Biochemist: The target is a DUF3253 domain-containing protein from an Anaerolineales bacterium: MNEKPSRLHKQQKVKKKKKRLDEPVVIERIMALCHAVGPTKSITPQQVAAALDEEDWHSYLRPVRVAAAKLARDGRIEILRKGKPVDPDDFKGVIRLRLSSRDEEE

The starting design is a 72-residue minibinder: SEEEEEEALDNLIEKIYERILKKYKKEMASQGLSPGERKRMMRKAEDEIDYANHYVEQAAQKAKALKARKSQ

Modelled complex:
């Protein structure tokens, strides 16, 4: 009956979401995943991006790297390369993200 | 151990990263590209790396799940 009602605007169209790459949303996801695996394990930017949007994970990789750098500068996480912390303002290549041991003190 | 598996995965992904970058840098050096063209080529390299990493991480996750299912 109302399967294709233009007058009803196909109520699903109301969910024409403004998918935003909001930094607070990305930051929250990084912290949630870091906490979920615990302070002795790490996650990858790919894992964060997929958690934000499994179908469009690629769009989130750069936002994830930017948010991770800010979190590391704030002392909330460490950015790791080959198991060792690296400078959040000067890193490249393959990285992992890990909860900082003292993220609550500062 | 799980730490050794993680290190091996990271080393593999790092080698893939370096090989793809070297391929694109060689291609750009052979063509005399403008700054804009070089920027687009580097974007393509990054995309190729991102997809390769995604595939490798998925394959590693599948292998881990299969080992857990066999329970031993």
């Amino acid at each position: 009956m109302n399967e294709k009602p233009s007058r009803l605007h196909k109520q699903q169209k109301v969910k024409k979401k403004k998918k935003r790459l909001d930094e607070p949303v990305v930051i929250e996801r990084i912290m949630a995943l870091c906490h979920a695996v615990g302070p002795t394990k790490s996650i990858t930017p790919q894992q964060v991006a997929a958690a934000l949007d499994e179908e469009d994970w690629h769009s989130y990789l750069r936002p994830v790297r930017v948010a991770a750098a800010k979190l590391a500068r704030d002392g909330r996480i460490e950015i790791l390369r080959k198991g060792k912390p690296v400078d959040p303002d000067d890193f490249k290549g393959v990285i992992r993200l890990r909860l900082s041991s003292r993220d609550e003190e500062e | 151990s799980e730490e050794e598996e993680e290190e091996a995965l990271d080393n593999l992904i790092e080698k893939i990263y370096e090989r793809i970058l070297k391929k694109y840098k060689k291609e750009m050096a052979s063509q005399g590209l403008s700054p804009g063209e070089r920027k687009r080529m580097m974007r393509k390299a990054e995309d190729e790396i991102d997809y390769a990493n995604h595939y490798v991480e998925q394959a590693a996750q599948k292998a881990k799940a299969l080992k857990a299912r066999k329970s031993q």

Where do they meet?

Structural biologist: Binder helix 1 lies against target G93 and V94, with its acidic residues paired with target K41, R81 and R96. Helix 2 covers target T44, Q46, W57, H58 and L61. All structures and binding effects here are computed rather than measured.

Biochemist: What does D10Q+Y17T+H54Q do to the binder?

Structural biologist: Predicted affinity falls sharply, and the candidate has no reliable pose. It gives up the charge that pairs with target R96 and the rings resting on target G93 and W57. Any of these losses could be responsible.

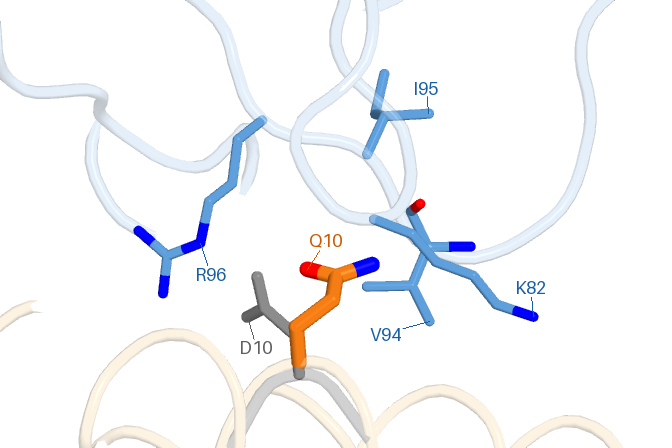
D10Q, laid onto the earlier pose near target K82, V94 and R96, with the old side chain gray, the new one orange and target residues blue. Dashes in these pictures mark polar contacts in a single prediction; the discussion ignores those that don't recur across predictions.

Biochemist: And H54M alone?

Structural biologist: It is computed to be favorable, making this candidate the current lead. Methionine keeps histidine's contact with target W57 and also packs against target Q46, although binder D50 loses a backbone hydrogen bond to that glutamine. A flexible, nonpolar chain may fit better between these neighbors.

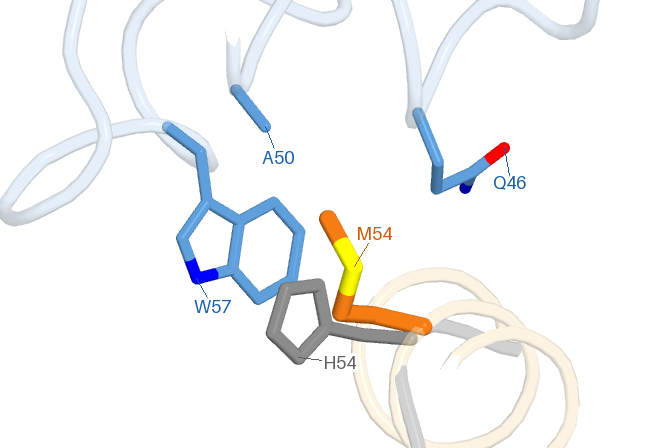
H54M beside target Q46, A50 and W57.

Biochemist: How about N11R+Q31L+M54F+S71A on that lead?

Structural biologist: Computed binding goes down. Phenylalanine still touches target Q46 and W57, and the other edited positions make no lasting contact. Elsewhere, binder E14 loses its hydrogen bond to the target V94 backbone, and binder N53 leaves target Q46. The rigid ring might shift the fit, but its effect isn't isolated.

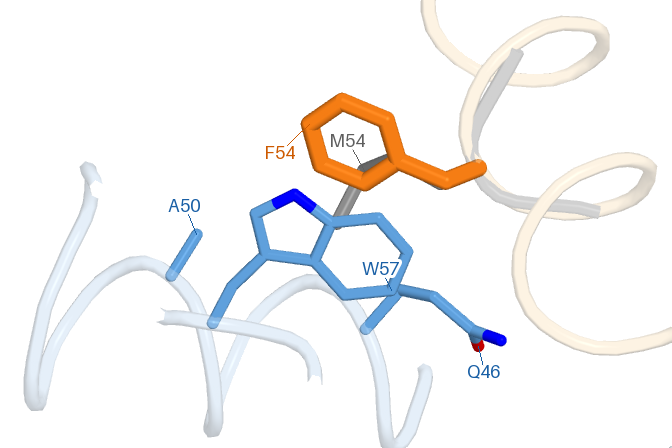
M54F with target Q46, A50 and W57.

Biochemist: What happens with Y55G?

Structural biologist: Predicted affinity decreases greatly. Neither residue steadily touches the target, yet binder E14 stops packing against target V94, and binder E57 against target Q46. Glycine favors helices poorly, so it may loosen helix 2 or remove internal support.

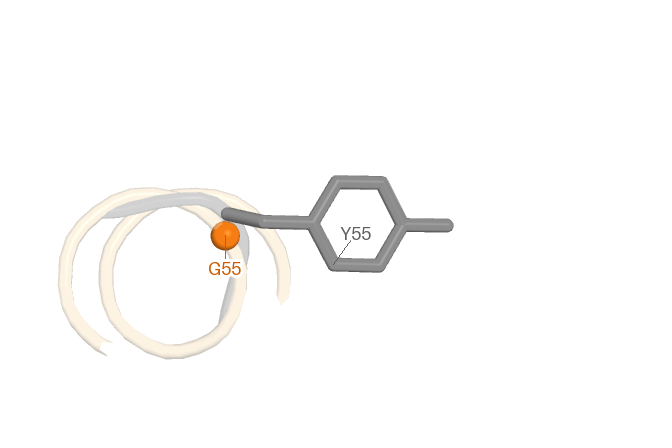
Y55G, with no target residue close enough to draw.

Biochemist: What about Y51L?

Structural biologist: That is computed to be strongly unfavorable, leaving the binder's placement uncertain. Tyrosine lies against target W57 and H58. Leucine is hydrophobic too, but probably cannot match the flat face that tyrosine offers those rings.

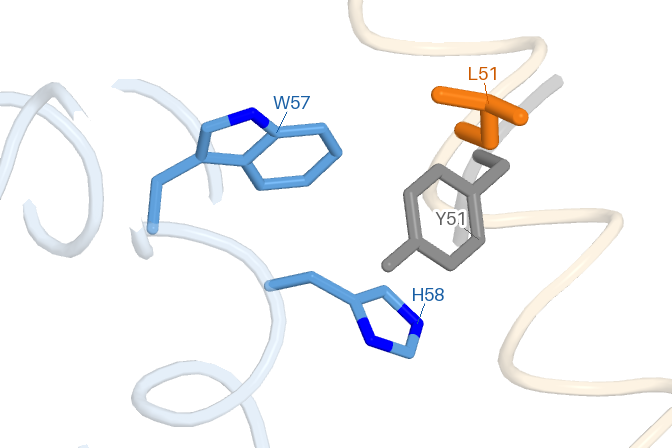
Y51L next to target W57 and H58.

Biochemist: And reversing a charge with E6K?

Structural biologist: Predicted affinity falls steeply. Lysine still rests against target R96, but the salt bridge is gone, as are binder E14's hydrogen bond to target V94 and binder N53's contact with target Q46. In this lead, nothing appears to compensate for putting like charges together.

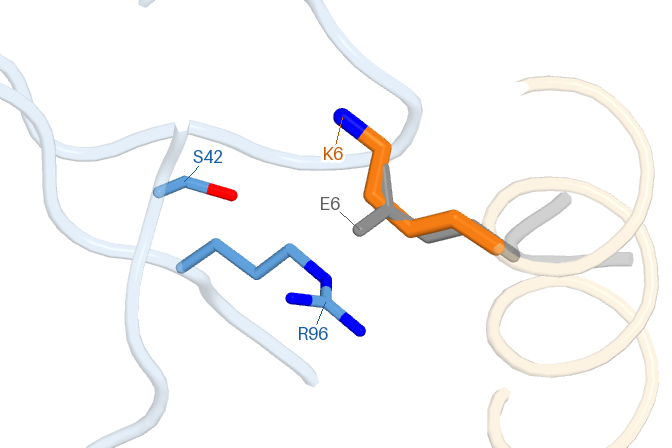
E6K near target S42 and R96.

Biochemist: How does Y51I+N53L+M54Y fare?

Structural biologist: Computed binding goes far down, with no dependable pose. The replaced residues together cover target Q46, W57 and H58. Given Y51L, I suspect the lost ring at binder position 51, though the other edits may contribute.

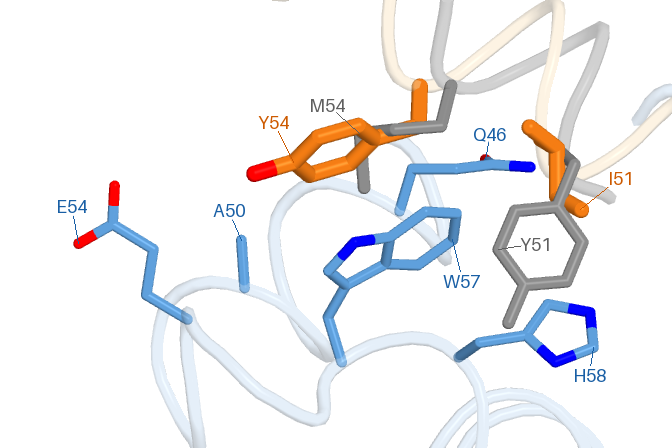
M54Y and Y51I among target Q46, W57 and H58.

Biochemist: What comes of E6R+R43I+E46R+Y51E?

Structural biologist: Predicted affinity decreases sharply, and no convincing complex emerges. Removing binder R43 should ease repulsion from target R62, but E46R puts another positive charge nearby. The candidate also loses an acid facing target R96 and the ring against target W57 and H58.

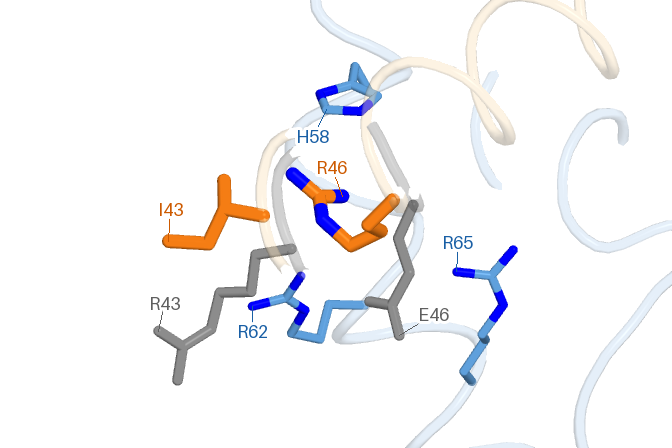
E46R and R43I, overlaid on the earlier pose, with target H58, R62 and R65.

Biochemist: And Y51F+N53Q+M54F+E57N?

Structural biologist: The set is computed to be highly unfavorable. The phenylalanines preserve the old packing partners, and binder Q53 adds a hydrogen bond to target Q46. However, the shorter N57 loses the binder's hydrogen bond to target T44 and only grazes that residue. Reach at position 57 may matter, although it isn't tested alone.

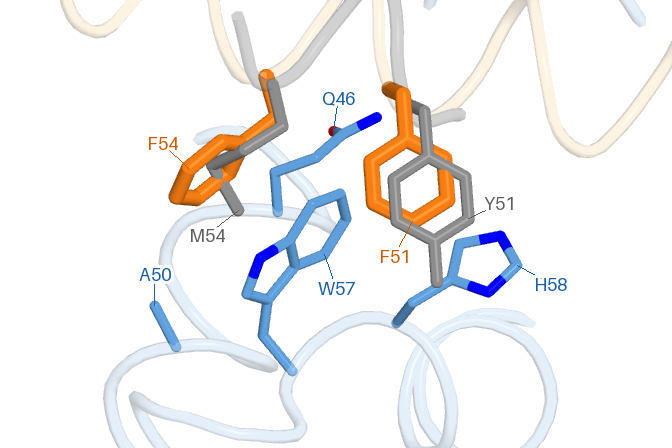
M54F and Y51F beside target Q46, W57 and H58.

Biochemist: What does E6Y+Y51Q+M54W+E57H give?

Structural biologist: Predicted affinity falls a long way, and the pose is unresolved. The binder residues that engage target R96, T44, W57 and H58 change together, so I can't tell whether bulky tryptophan at position 54 is itself a problem.

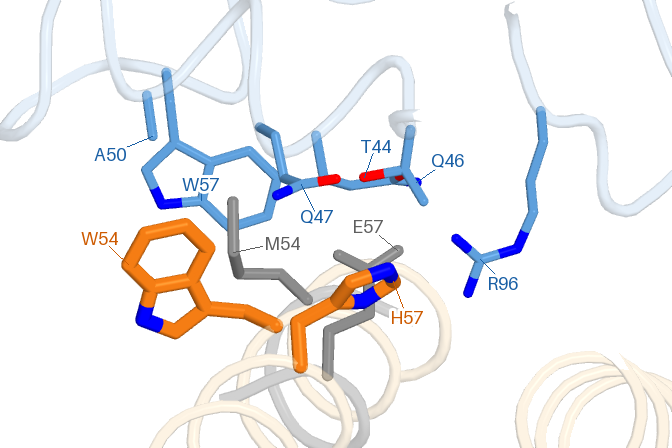
E57H and M54W near target T44, Q46, Q47 and W57.

Biochemist: Suppose acids become hydrophobic, with E6M+E14V+D50M+E57F?

Structural biologist: Computed binding goes down steeply, without a trustworthy pose. In the current lead, these acids form salt bridges with target R96, R81 and R65 and hydrogen bonds with target V94, H58 and T44. Nonpolar side chains cannot replace such bonds, which likely explains the loss.

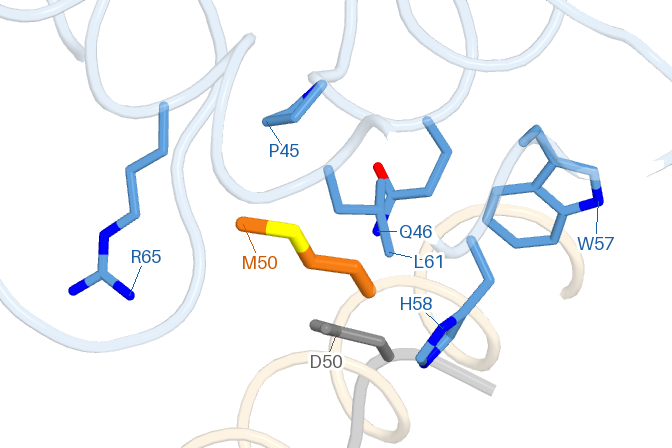
D50M surrounded by target Q46, W57, H58, L61 and R65.

Biochemist: What about N11R+I13M+K44E+N53L?

Structural biologist: Predicted affinity rises, and all four edits join H54M in the current lead. Binder M13 packs against target V94 as isoleucine does, L53 only brushes target Q46 and V94, and binder R11 and E44 have no steady partner. Binder E57 gains packing and a hydrogen bond with target Q47 while losing its packing against target T44, and binder D47 leaves target H58. The new bond may help, but no single edit can be credited.

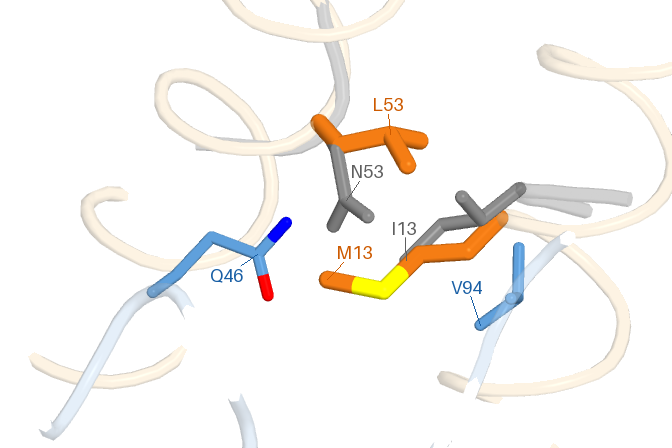
I13M and N53L with target Q46 and V94.

Biochemist: From there, what does D10S+E14V+E46K+D50E do?

Structural biologist: It is computed to be very unfavorable, and the binder cannot be placed reliably. Binder D10, E14 and E46 pair with target R96, R81 and R62 respectively, and the edits remove or reverse those charges. D50E keeps its charge but lengthens the side chain. A poorer match to this basic surface is the likely cause.

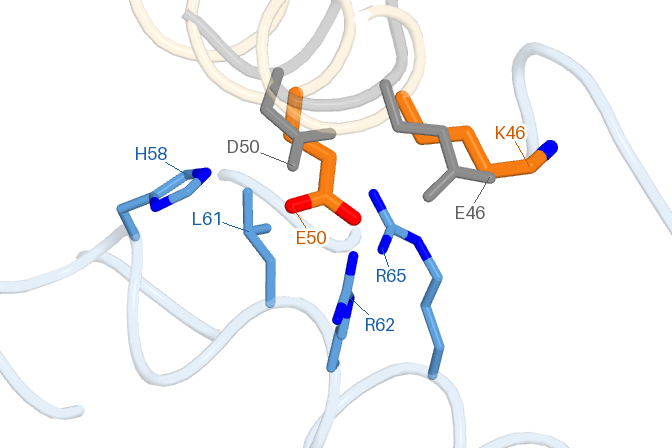
D50E and E46K, superimposed on the earlier pose, near target H58, L61, R62 and R65.

Biochemist: And L9Q+M13F+Y17L+M54T?

Structural biologist: Predicted affinity decreases heavily, with no clear pose. Binder L9 merely skims target R96, but the others pack against target V94, G93, Q46 and W57. Since every charge is retained, side-chain shape and packing seem to matter too.

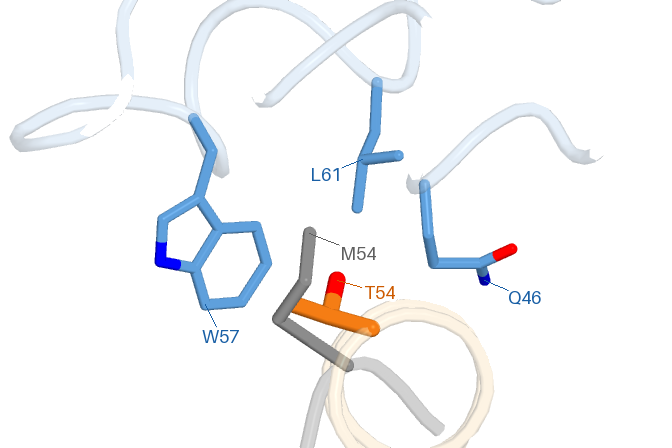
M54T, placed on the earlier pose, beside target Q46, W57 and L61.

Biochemist: How does D10K+M13V+D50N+E57M compare?

Structural biologist: Computed binding goes down drastically, and the arrangement is uncertain. Lysine replaces an acid facing target R96, valine offers target V94 less reach, asparagine cannot form a salt bridge with target R65, and methionine forfeits the hydrogen bonds to target T44 and Q47. Each could contribute.

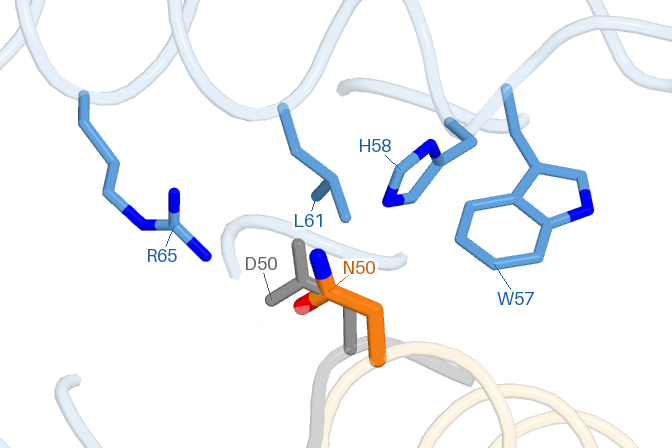
D50N, laid onto the earlier pose, with target W57, H58, L61 and R65.

Biochemist: What happens with E6Q+D10W+E14W+M54T?

Structural biologist: Predicted affinity falls far below the current lead's, with no credible pose. The binder loses acids paired with target R96 and R81, along with the methionine against target W57. Tryptophan's large surface apparently doesn't make up for that.

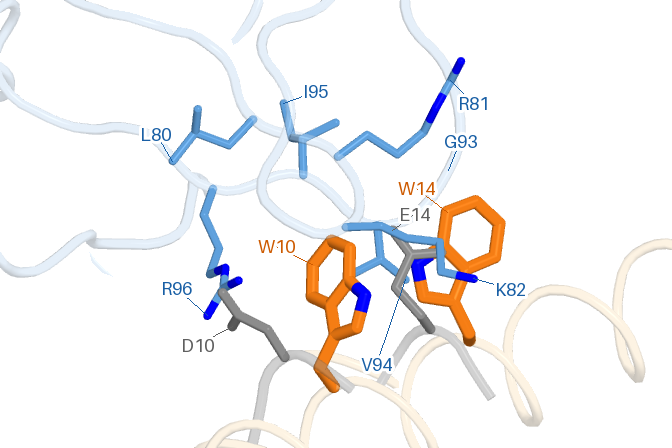
E14W and D10W near target R81, K82, V94 and R96.

Biochemist: And D50S by itself?

Structural biologist: It is computed to be unfavorable. Aspartate hydrogen-bonds to target H58, packs against target L61 and pairs with target R65. Serine makes only glancing contacts, and binder E57 loses its hydrogen bond to target Q47. Both aspartate's reach and its charge probably count.

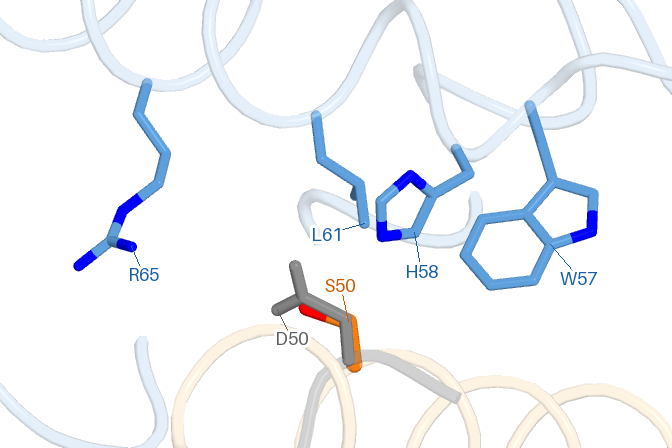
D50S among target W57, H58, L61 and R65.

Biochemist: What about E46W+L53I+Q61N?

Structural biologist: Predicted affinity decreases. Tryptophan trades the salt bridge with target R62 for faint contact with target R65 and G93. Binder position 53 stays marginal, while binder residues 57 and 61 both leave target Q47. Regained packing against target H58 and T44 seems insufficient to offset the lost polar contacts.

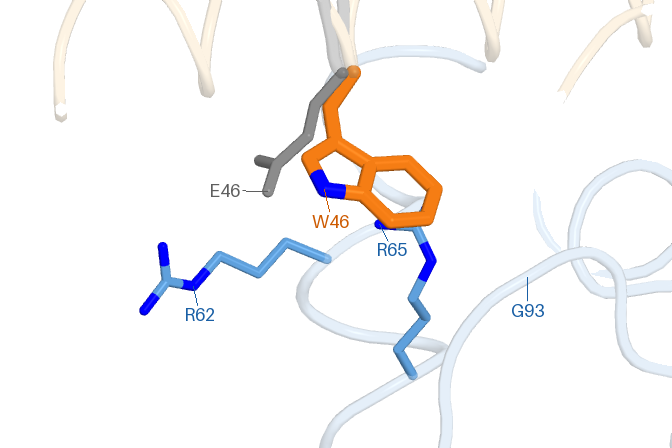
E46W with target R62, R65 and G93.

Biochemist: And E6K+E57Q+Q58K?

Structural biologist: Predicted affinity increases, so this candidate becomes the current lead. Binder position 58, previously without a steady partner, now forms a salt bridge with target E54. Binder Q57 hydrogen-bonds to target T44 and Q46 instead of T44 and Q47, and binder D47 regains target H58. Binder K6 still touches target R96, but as a like charge. Since E6K alone is strongly unfavorable in an earlier lead, the helix 2 edits may outweigh its cost, or that cost may be smaller here.

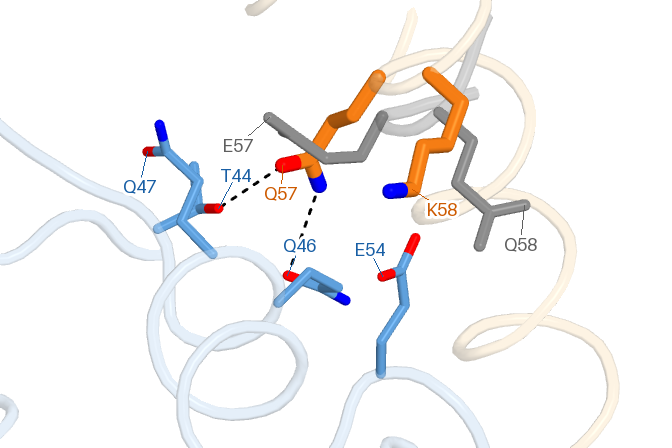
E57Q and Q58K beside target T44, Q46, Q47 and E54.

Biochemist: Which design comes out best overall?

Structural biologist: That one, with predicted affinity far above the start and a confidently modelled interface. It carries E6K+N11R+I13M+K44E+N53L+H54M+E57Q+Q58K and reads: SEEEEKEALDRLMEKIYERILKKYKKEMASQGLSPGERKRMMREAEDEIDYALMYVQKAAQKAKALKARKSQ

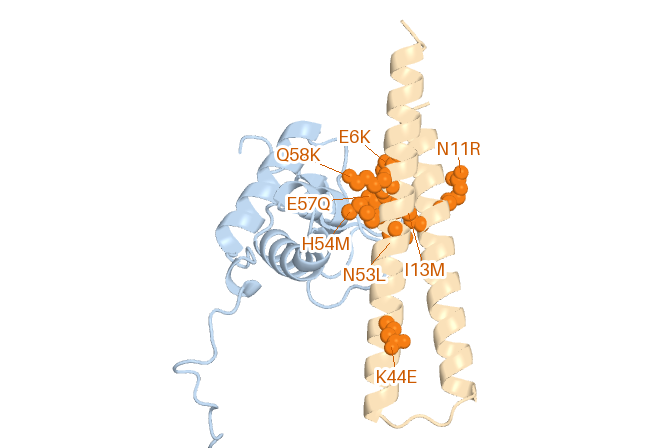
The final complex, with the target pale blue, the binder pale orange and side chains that differ from the start as orange spheres.

Biochemist: So what does this target want from a binder?

Structural biologist: On helix 2, the predictions favor aromatic Y51 against target W57 and H58, flexible M54 against target Q46 and W57, and acidic D50 reaching target H58 and R65. Single edits support each of these. Combined edits suggest a long hydrogen-bonding side chain at binder position 57 for target T44, and lysine at 58 for target E54.

On helix 1, they favor acids at positions 10 and 14 facing target R96 and R81, with binder M13 and Y17 covering target V94 and G93, though that evidence also comes from combinations. Binder E2 pairs with target K41 but is never varied.

The predictions argue against stripping several interface acids at once, replacing the ring at binder position 51 with an aliphatic chain, or putting glycine at 55, even though that position has no steady target contact. Lysine at 6 deserves caution too, because an edit can appear in the best design without being shown to help it.